A phosphatase site is built to receive a small, highly charged group, so a protein that covers it must find partners for polar side chains that would otherwise be content in water. Here a nanobody faced that problem on the mitochondrial serine/threonine-protein phosphatase PGAM5. All structures and binding effects were computed rather than measured.

Target sequence: MRDPKSLVKPMKPDNESNQNTYHEQLINKTAKATRHIILIRHGQYNVEAKTDADGTLTNLGRQQAEATGKRLQELGFPYTLLVHSTMTRAQETAKIIEKSLKNIKVKCDPILNEGSPIQPEPPSSNWKPEVNYYRDGPRIEAAFRKYFHRADFSQKNDSYTILVCHANVIRYFVCRALQFPPKSWLRLSLNHASITWVTIYPDGIVKLWVFGESGHMKPQLIS

Starting nanobody: DVQLVESGGGLVHPGGSLRLSCAASGRTSSLYLTGWFRQAPGKDREFVAAISWDLGDRYYADSVQGRFTISRDNDKNSVYLQMNSLKPEDTAVYYCAAREGGDGDSVGAEFDYWGRGTQVTVSS

In silico complex, binder last:
Amino acid sequence: MRDPKSLVKPMKPDNESNQNTYHEQLINKTAKATRHIILIRHGQYNVEAKTDADGTLTNLGRQQAEATGKRLQELGFPYTLLVHSTMTRAQETAKIIEKSLKNIKVKCDPILNEGSPIQPEPPSSNWKPEVNYYRDGPRIEAAFRKYFHRADFSQKNDSYTILVCHANVIRYFVCRALQFPPKSWLRLSLNHASITWVTIYPDGIVKLWVFGESGHMKPQLIS
Amino acid sequence: DVQLVESGGGLVHPGGSLRLSCAASGRTSSLYLTGWFRQAPGKDREFVAAISWDLGDRYYADSVQGRFTISRDNDKNSVYLQMNSLKPEDTAVYYCAAREGGDGDSVGAEFDYWGRGTQVTVSS
């Protein structure tokens, strides 16, 4: 089981100093702030589209994203950053949510793109070729490490980061963050545009407050 | 391979209901999405609805949202389309179609498996 203090920010690729001790040096430093990570699954989209560019949200998907944006506004947290995957459905969802959140910084990151993180247990009827897990698994693990870490010691204030991404990566991130068996990710279920909220405390302890929350949406919006 | 067999088509008056069934057999464990397309005479085939086997995510074309409901039974490897409030423009041959799991970019994969179709006619 991972020592909570070891959940530290990964080294940046262009750091040229003595990189062999970087991880150990960060573990020994005390964090002061709490990091909140709010995971949003994209809205329903045109699943039959032949290209990512055509994989736009449906009318229902846009309504779902609007409801989620309104809910995030009502919660009133001091959101500091919104990051979305580069897939069209996530970009559109993020754009709609941004309209409800004043002056939030927005970035995109392809590391958050959908994929096949690890072969699930028990095996699913939607089995995928083993090569997909080998291709995507390392990227999705890197995405987990990039975003799910305790605050740097220089961070003075709590932060609220919104990640707009996809069902498989969200399920994997939650399993990894809480140290559940990663293969269990398919046992978690979440609706389009649902809200998942994870907190990483200064000591590296992780708590899940809600997974796949959709109670802010009218039943006819649920998909 | 995968075989898809549709049933439940027929003739119905406007405002009526029909329930279509699609039974999948063969290597069904590789399927990611199963759903329905339709083709009216003289028109292109169009997407109607689909459901994923992993999460049960439901997808609908805007033209049928609120009137059609897709569902599944994993034990029977079957997908159902409940069609309510049918209109003459819903008249078409309805095809069951299925898509295997894709790479990490799940958009752009083709629906590789197709049934023979079942006729739905909505007429006064």

Numbering runs sequentially along each chain, without an antibody scheme. In the starting model, the binder's CDR2 loop lay against target R41, R171 and H192, its framework reached target V47 and N59, and its CDR3 ran past target A49 and T51.

Trial 1 made D103→E in CDR3, where the aspartate only grazed target N132, R135 and D136. According to the prediction, the binder was about as good at holding the target, and the substitution was dropped. The longer glutamate rested against target Y45 but approached target E114, so repulsion may have offset the added contact.

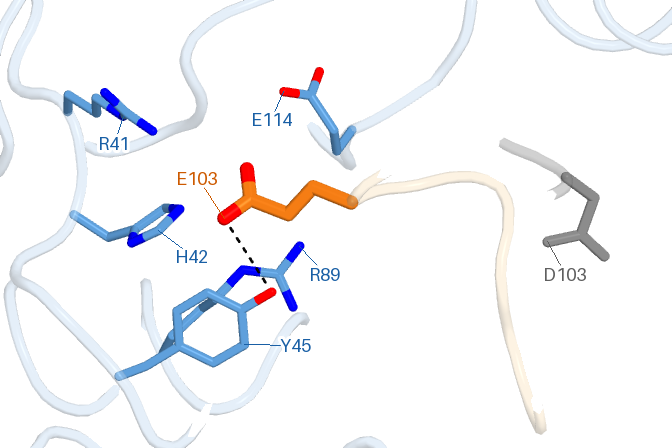
D103→E near target Y45, R89 and E114, with the old binder laid onto the new pose, the old side chain gray, the new one orange and target residues blue. Here and below, any dashes link polar atoms that lie close in one sampled model; some don't hold up in repeat predictions, and the text doesn't count them.

Trial 2 combined D57→S + R99→A. In CDR2, D57 had formed a salt bridge with target R41 and leaned on H192, while CDR3's R99 brushed target V47. The modelled complex formed far more readily, making this the best design so far. Serine hydrogen-bonded to R41, and alanine had no lasting contact. Backbone hydrogen bonds appeared from binder R58, Y60 and A109 to target S223, Q44 and V47, respectively, while one from binder S29 to target N126 disappeared. Smaller side chains may have let the backbone settle closer, though neither substitution can be credited alone.

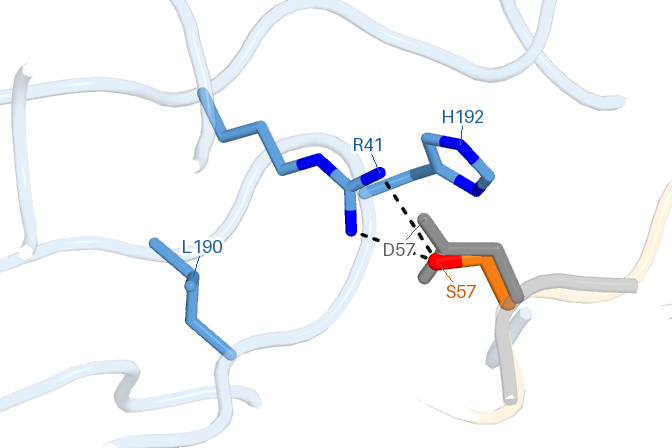
D57→S beside target R41, L190 and H192.

Trial 3 tested G56→N at a CDR2 position with no stable target contact. It produced a gain in predicted binding and was carried forward. Asparagine found no partner either, although binder D103 no longer sat near the like charge of target E114. An effect on loop shape is possible, but direct contacts did not explain the gain.

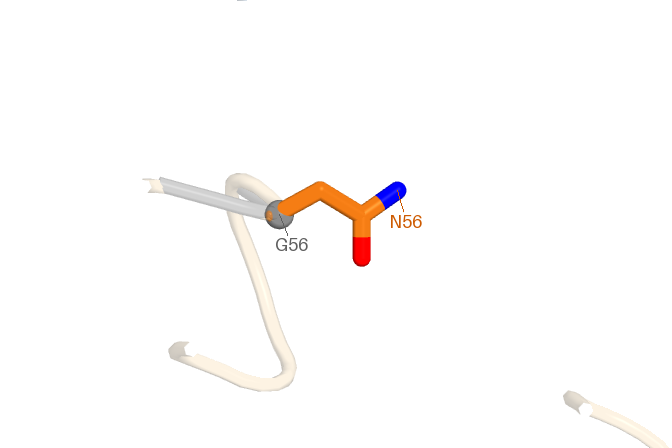
G56→N, with no target residue close enough to draw.

Trial 4 made L31→S in CDR1, replacing a leucine that skimmed target N126. The binder was predicted to hold the target about equally well, so leucine stayed. Serine made no persistent contact, and binder L55 gained a backbone hydrogen bond to target S189. The leucine's glancing touch probably contributed little.

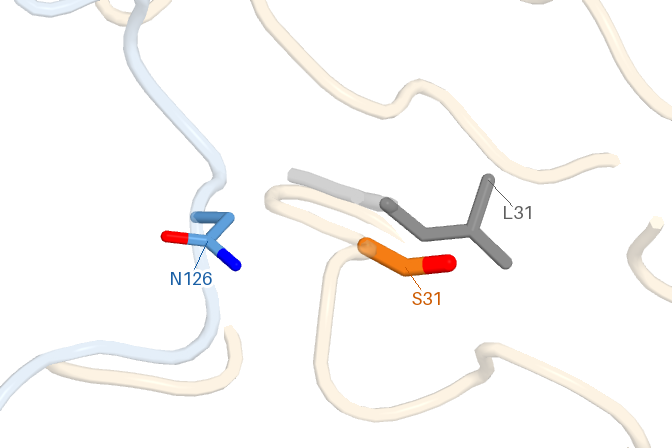
L31→S beside target N126.

Trial 5 introduced L55→Y in CDR2, where leucine nestled against target R171 and S189. The modelled complex formed far less readily, and the substitution was rejected. Tyrosine kept neither contact, and binder R58 lost its backbone hydrogen bond to target S223. The large, rigid ring probably could not occupy the space that suited leucine.

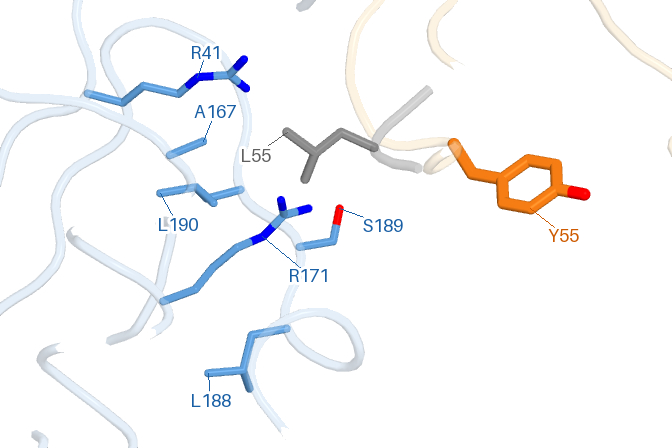
L55→Y among target R41, R171, L188 and S189.

Trial 6 returned to D103→E, with the aspartate now in a salt bridge to target R135. Introduced into the best design so far, it produced no net change in predicted binding and was set aside. Glutamate gave up the bridge and only brushed target N168, suggesting that this ion pair had been worth little.

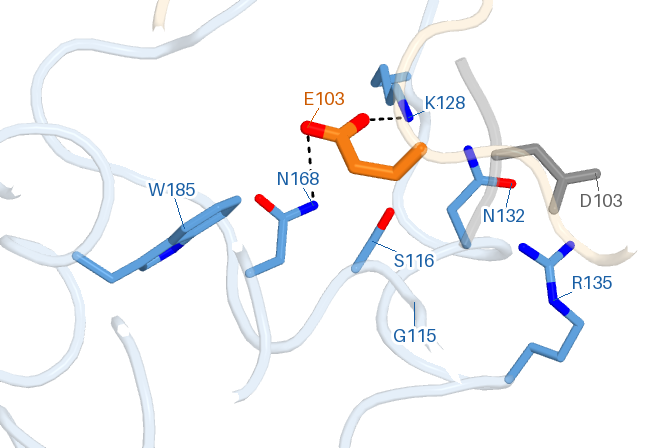
D103→E with target K128, R135 and N168.

Trial 7 combined L31→N + W53→R + G102→F + E110→K. Binder L31 had grazed target N126, and W53 had rested against it. In CDR3, G102 had skimmed target K128, and E110 had formed a salt bridge with target K50. The prediction made this binder better at holding the target, and all four substitutions were kept.

The new phenylalanine lay against target V47, the asparagine lightly touched target S124, W127 and L186, and neither new basic residue had a steady partner. Binder A109 lost its backbone bond to V47, but binder E100 met target W127, D103 hydrogen-bonded to target N168, and D105 pressed against target H42. Covering a valine with an aromatic ring is favorable chemistry, though the benefit could equally have come from the wider reseating of CDR3.

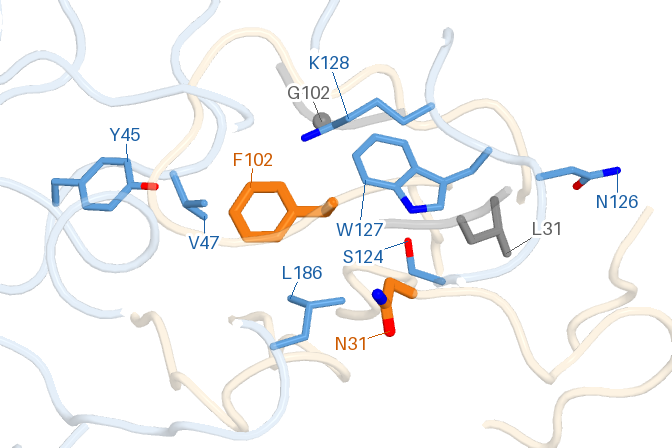
G102→F and L31→N with target V47, S124, W127 and L186.

Trial 8 made D105→Q in CDR3. The aspartate had formed a salt bridge with target R41, hydrogen-bonded to H42 and the backbone of A167, and fitted against Y45, E114 and H166. Upon substitution, the modelled complex formed less readily, so aspartate stayed. Glutamine kept a backbone bond to target R89 but turned toward target G115, R135 and D136. A short anion apparently suited the arginine and histidine pocket better than a longer, neutral amide, despite the nearby E114.

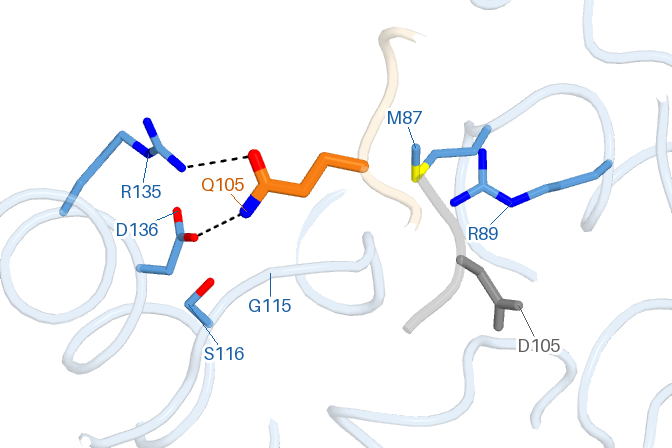
D105→Q with target R89, G115, R135 and D136, the old binder laid onto the new pose.

Trial 9 paired D54→Y + L55→T. Both CDR2 residues had engaged target R171, aspartate through a salt bridge and leucine by lying against it and S189. The pair produced a loss in predicted binding and was discarded. Tyrosine met target S124 and W127, while threonine still touched R171 and made a backbone bond to S189. The binder shifted, and its D105 lost target R41 and H42. Removing the charge partner of R171 may have contributed, but the two effects were not separated.

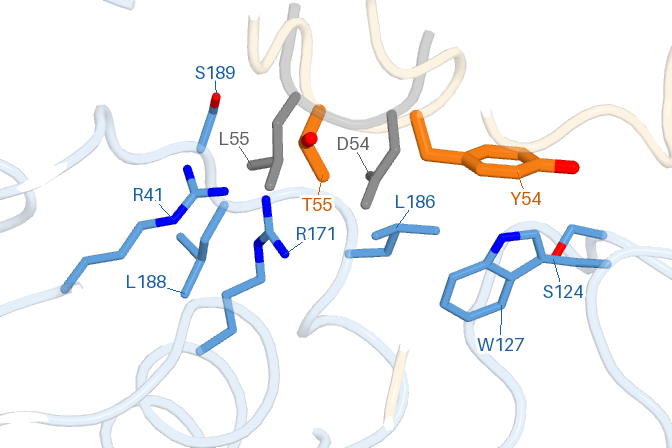
D54→Y and L55→T with target S124, W127, R171 and S189.

Trial 10 made N31→L + L55→E + S57→D + G101→E. Binder N31 and G101 had made light contacts around target W127, L55 had rested on target R171 and S189, and S57 had hydrogen-bonded to target R41. The binder was predicted to be far worse at holding the target, and nothing was kept. Its E55 and D57 formed salt bridges with R171 and R41, respectively, while its L31 and E101 grazed target N126. However, the pose moved, costing contacts with target V47, I222 and W127. The new ion pairs apparently could not compensate for a disturbed fit.

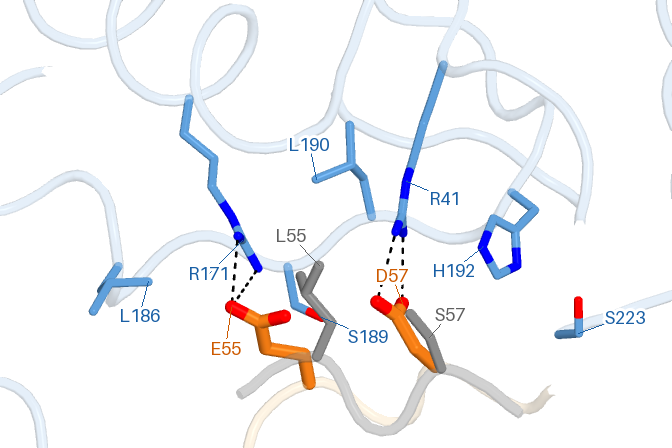
L55→E and S57→D with target R41, R171, S189 and H192.

Trial 11 tested K110→G, removing a CDR3 lysine with no consistent target partner. The modelled complex formed less readily, and lysine was retained. Glycine had no partner either, but binder D103 rearranged, E100 left target W127, and D105 lost its bridge to target R41. Glycine's flexibility may have loosened the loop that presented these residues.

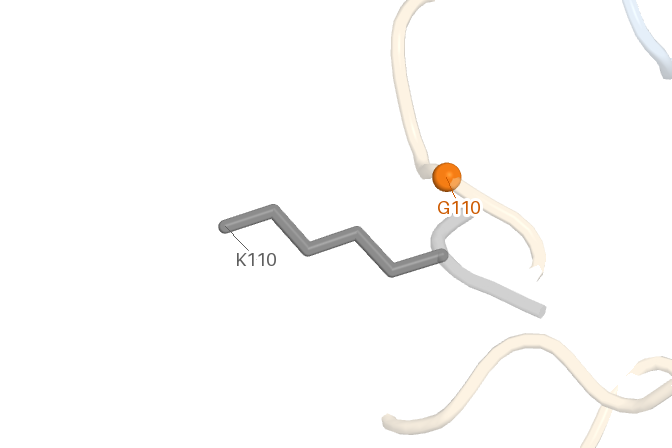
K110→G, with no target residue near enough to show.

Trial 12 combined L55→V + R58→S + Y59→F + V107→A. Binder L55 had touched target R171 and S189, and R58 had bonded to target Q44, I222 and S223. Binder Y59 had covered target Y45, V47 and H192, and V107 had met target Y45, A49 and T51. The set produced a large loss in predicted binding and was rejected.

Phenylalanine preserved the tyrosine's contacts, and serine kept the backbone bonds to Q44 and S223 but lost I222. Valine had no stable contact, and alanine reached only T51. The binder shifted, drawing its D105 away from target H42 and Y45. Trimming several side chains together probably left the surface underfilled.

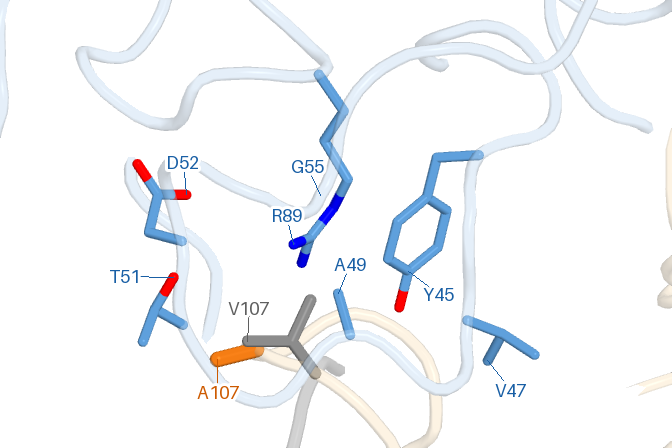
V107→A with target Y45, A49 and T51.

Trial 13 paired N31→S + V107→I. The asparagine had skimmed target S124, W127 and L186, and the valine had sat against target Y45, A49 and T51. By the prediction, the binder held the target about as well, and neither substitution was adopted. Serine brushed W127, and isoleucine kept A49 and T51, while binder D105 added contacts with target R41 and Y45. These modest changes seemed to trade contacts of similar value.

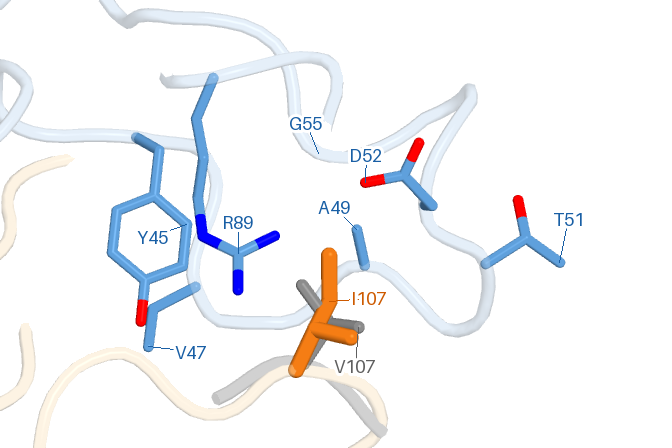
V107→I beside target Y45, A49 and T51.

Trial 14 made G101→W in CDR3, where glycine lightly touched target W127 and K128. The modelled complex formed less readily, so glycine stayed. Tryptophan merely grazed target N132, and the binder moved, breaking the salt bridges from its D103 to target K128 and its D105 to target R41. The loop may have needed glycine's small size or backbone freedom here.

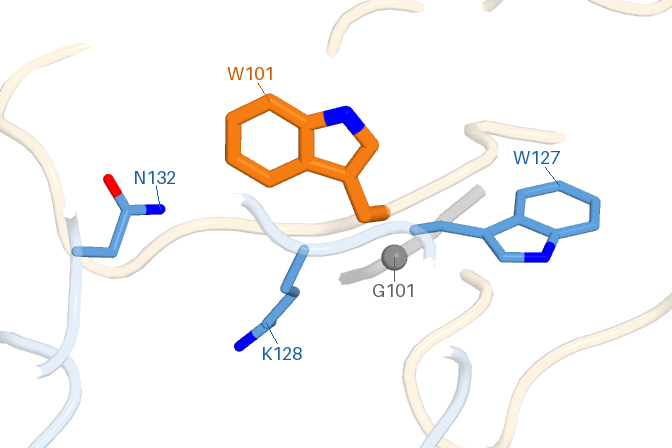
G101→W with target W127, K128 and N132.

Trial 15 combined S30→G + S57→D. In CDR1, S30 had brushed target S125, while CDR2's S57 had hydrogen-bonded to target R41. The pair produced a loss in computed binding and was dropped. Glycine made no lasting contact, and aspartate bridged to R41 and touched target H192, but binder D105 lost its bonds to target R41 and H42. The two aspartates may have competed for one arginine, although an effect of the glycine could not be excluded.

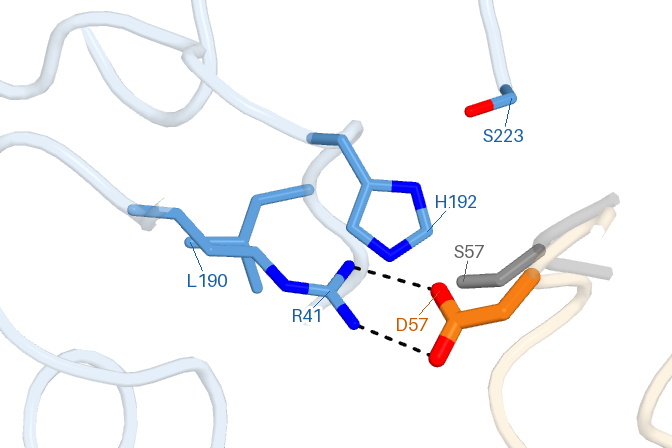
S57→D with target R41, L190, H192 and S223.

Trial 16 tested V107→T, placing a hydroxyl where valine met target Y45, A49 and T51. The binder was predicted to be no better or worse at holding the target, and valine remained. The similarly sized threonine hydrogen-bonded to target R89 instead, plausibly an even exchange at a partly polar spot.

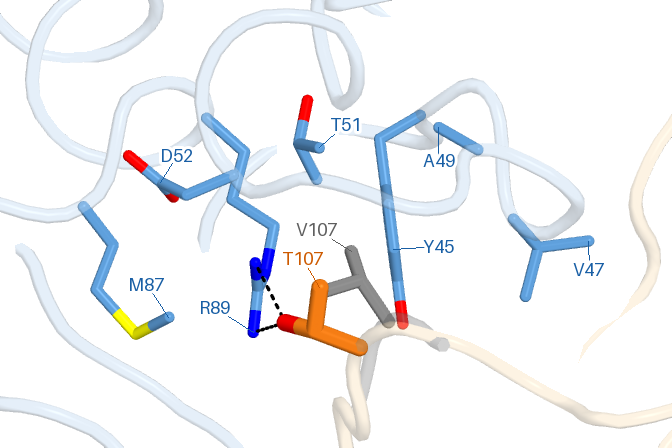
V107→T with target Y45, A49, T51 and R89.

Trial 17 paired L55→G + S57→D, replacing the leucine against target R171 and S189 and the serine bonded to target R41. The modelled complex formed far less readily, and the pair was rejected. Aspartate bridged to R41, but glycine had no steady contact. The pose changed, and binder D54 lost its salt bridge to R171, while binder L33 and E100 left target V47 and W127. Losing the leucine probably helped unseat CDR2, though its share was not isolated.

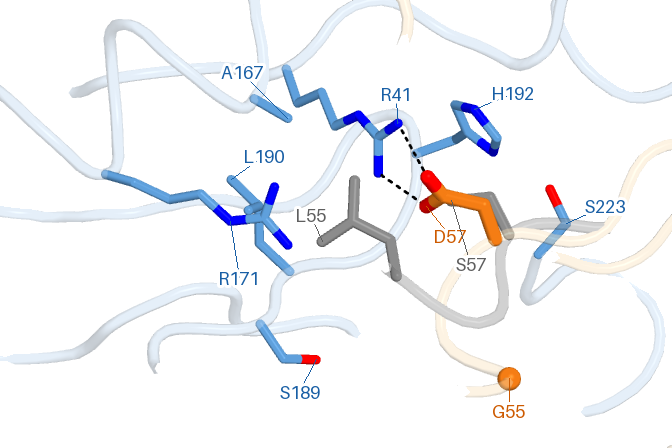
L55→G and S57→D with target R41, R171, S189 and H192.

The best design overall came from trial 7 and carried L31→N + W53→R + G56→N + D57→S + R99→A + G102→F + E110→K. It was predicted to bind far better than the start, with a confidently modelled interface.

Final sequence: DVQLVESGGGLVHPGGSLRLSCAASGRTSSNYLTGWFRQAPGKDREFVAAISRDLNSRYYADSVQGRFTISRDNDKNSVYLQMNSLKPEDTAVYYCAAAEGFDGDSVGAKFDYWGRGTQVTVSS

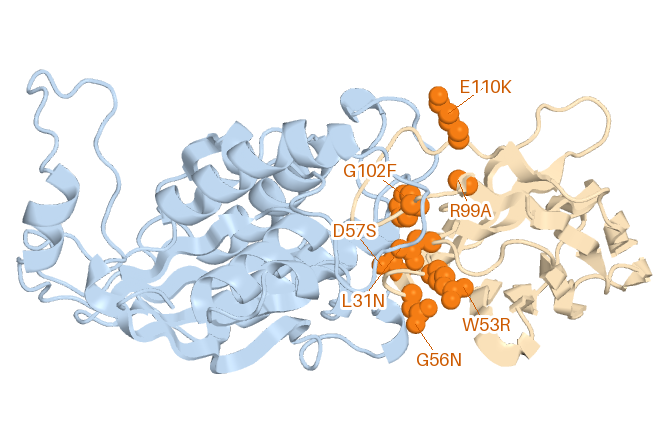
The whole final complex, with the target pale blue, the binder pale orange and side chains that differ from the start as orange spheres.

For this target, the predictions favored a short acid at binder position 105, reaching target R41 and H42, and a leucine at 55 against target R171 and S189, next to the binder's D54 salt bridge. Every design that replaced that leucine fared worse, although only tyrosine was tested alone. Designs with a small, neutral serine at 57 consistently beat those with aspartate, always alongside other substitutions. Around these positions, binder L33, F47, Y59 and F102 gave target V47 a hydrophobic cover, and binder R58 bonded to the target's chain end.

The predictions also favored binder residues with little direct contact: asparagine over glycine at 56, glycine over tryptophan at 101, and lysine over glycine at 110. Position 31 was tolerant, 103 accepted either acid in the designs where that was tried, and 107 accepted β-branched side chains. What they disfavored was a neutral amide at 105, bulk at 101, trimming several contact residues together, and extra salt bridges gained at the expense of the existing fit.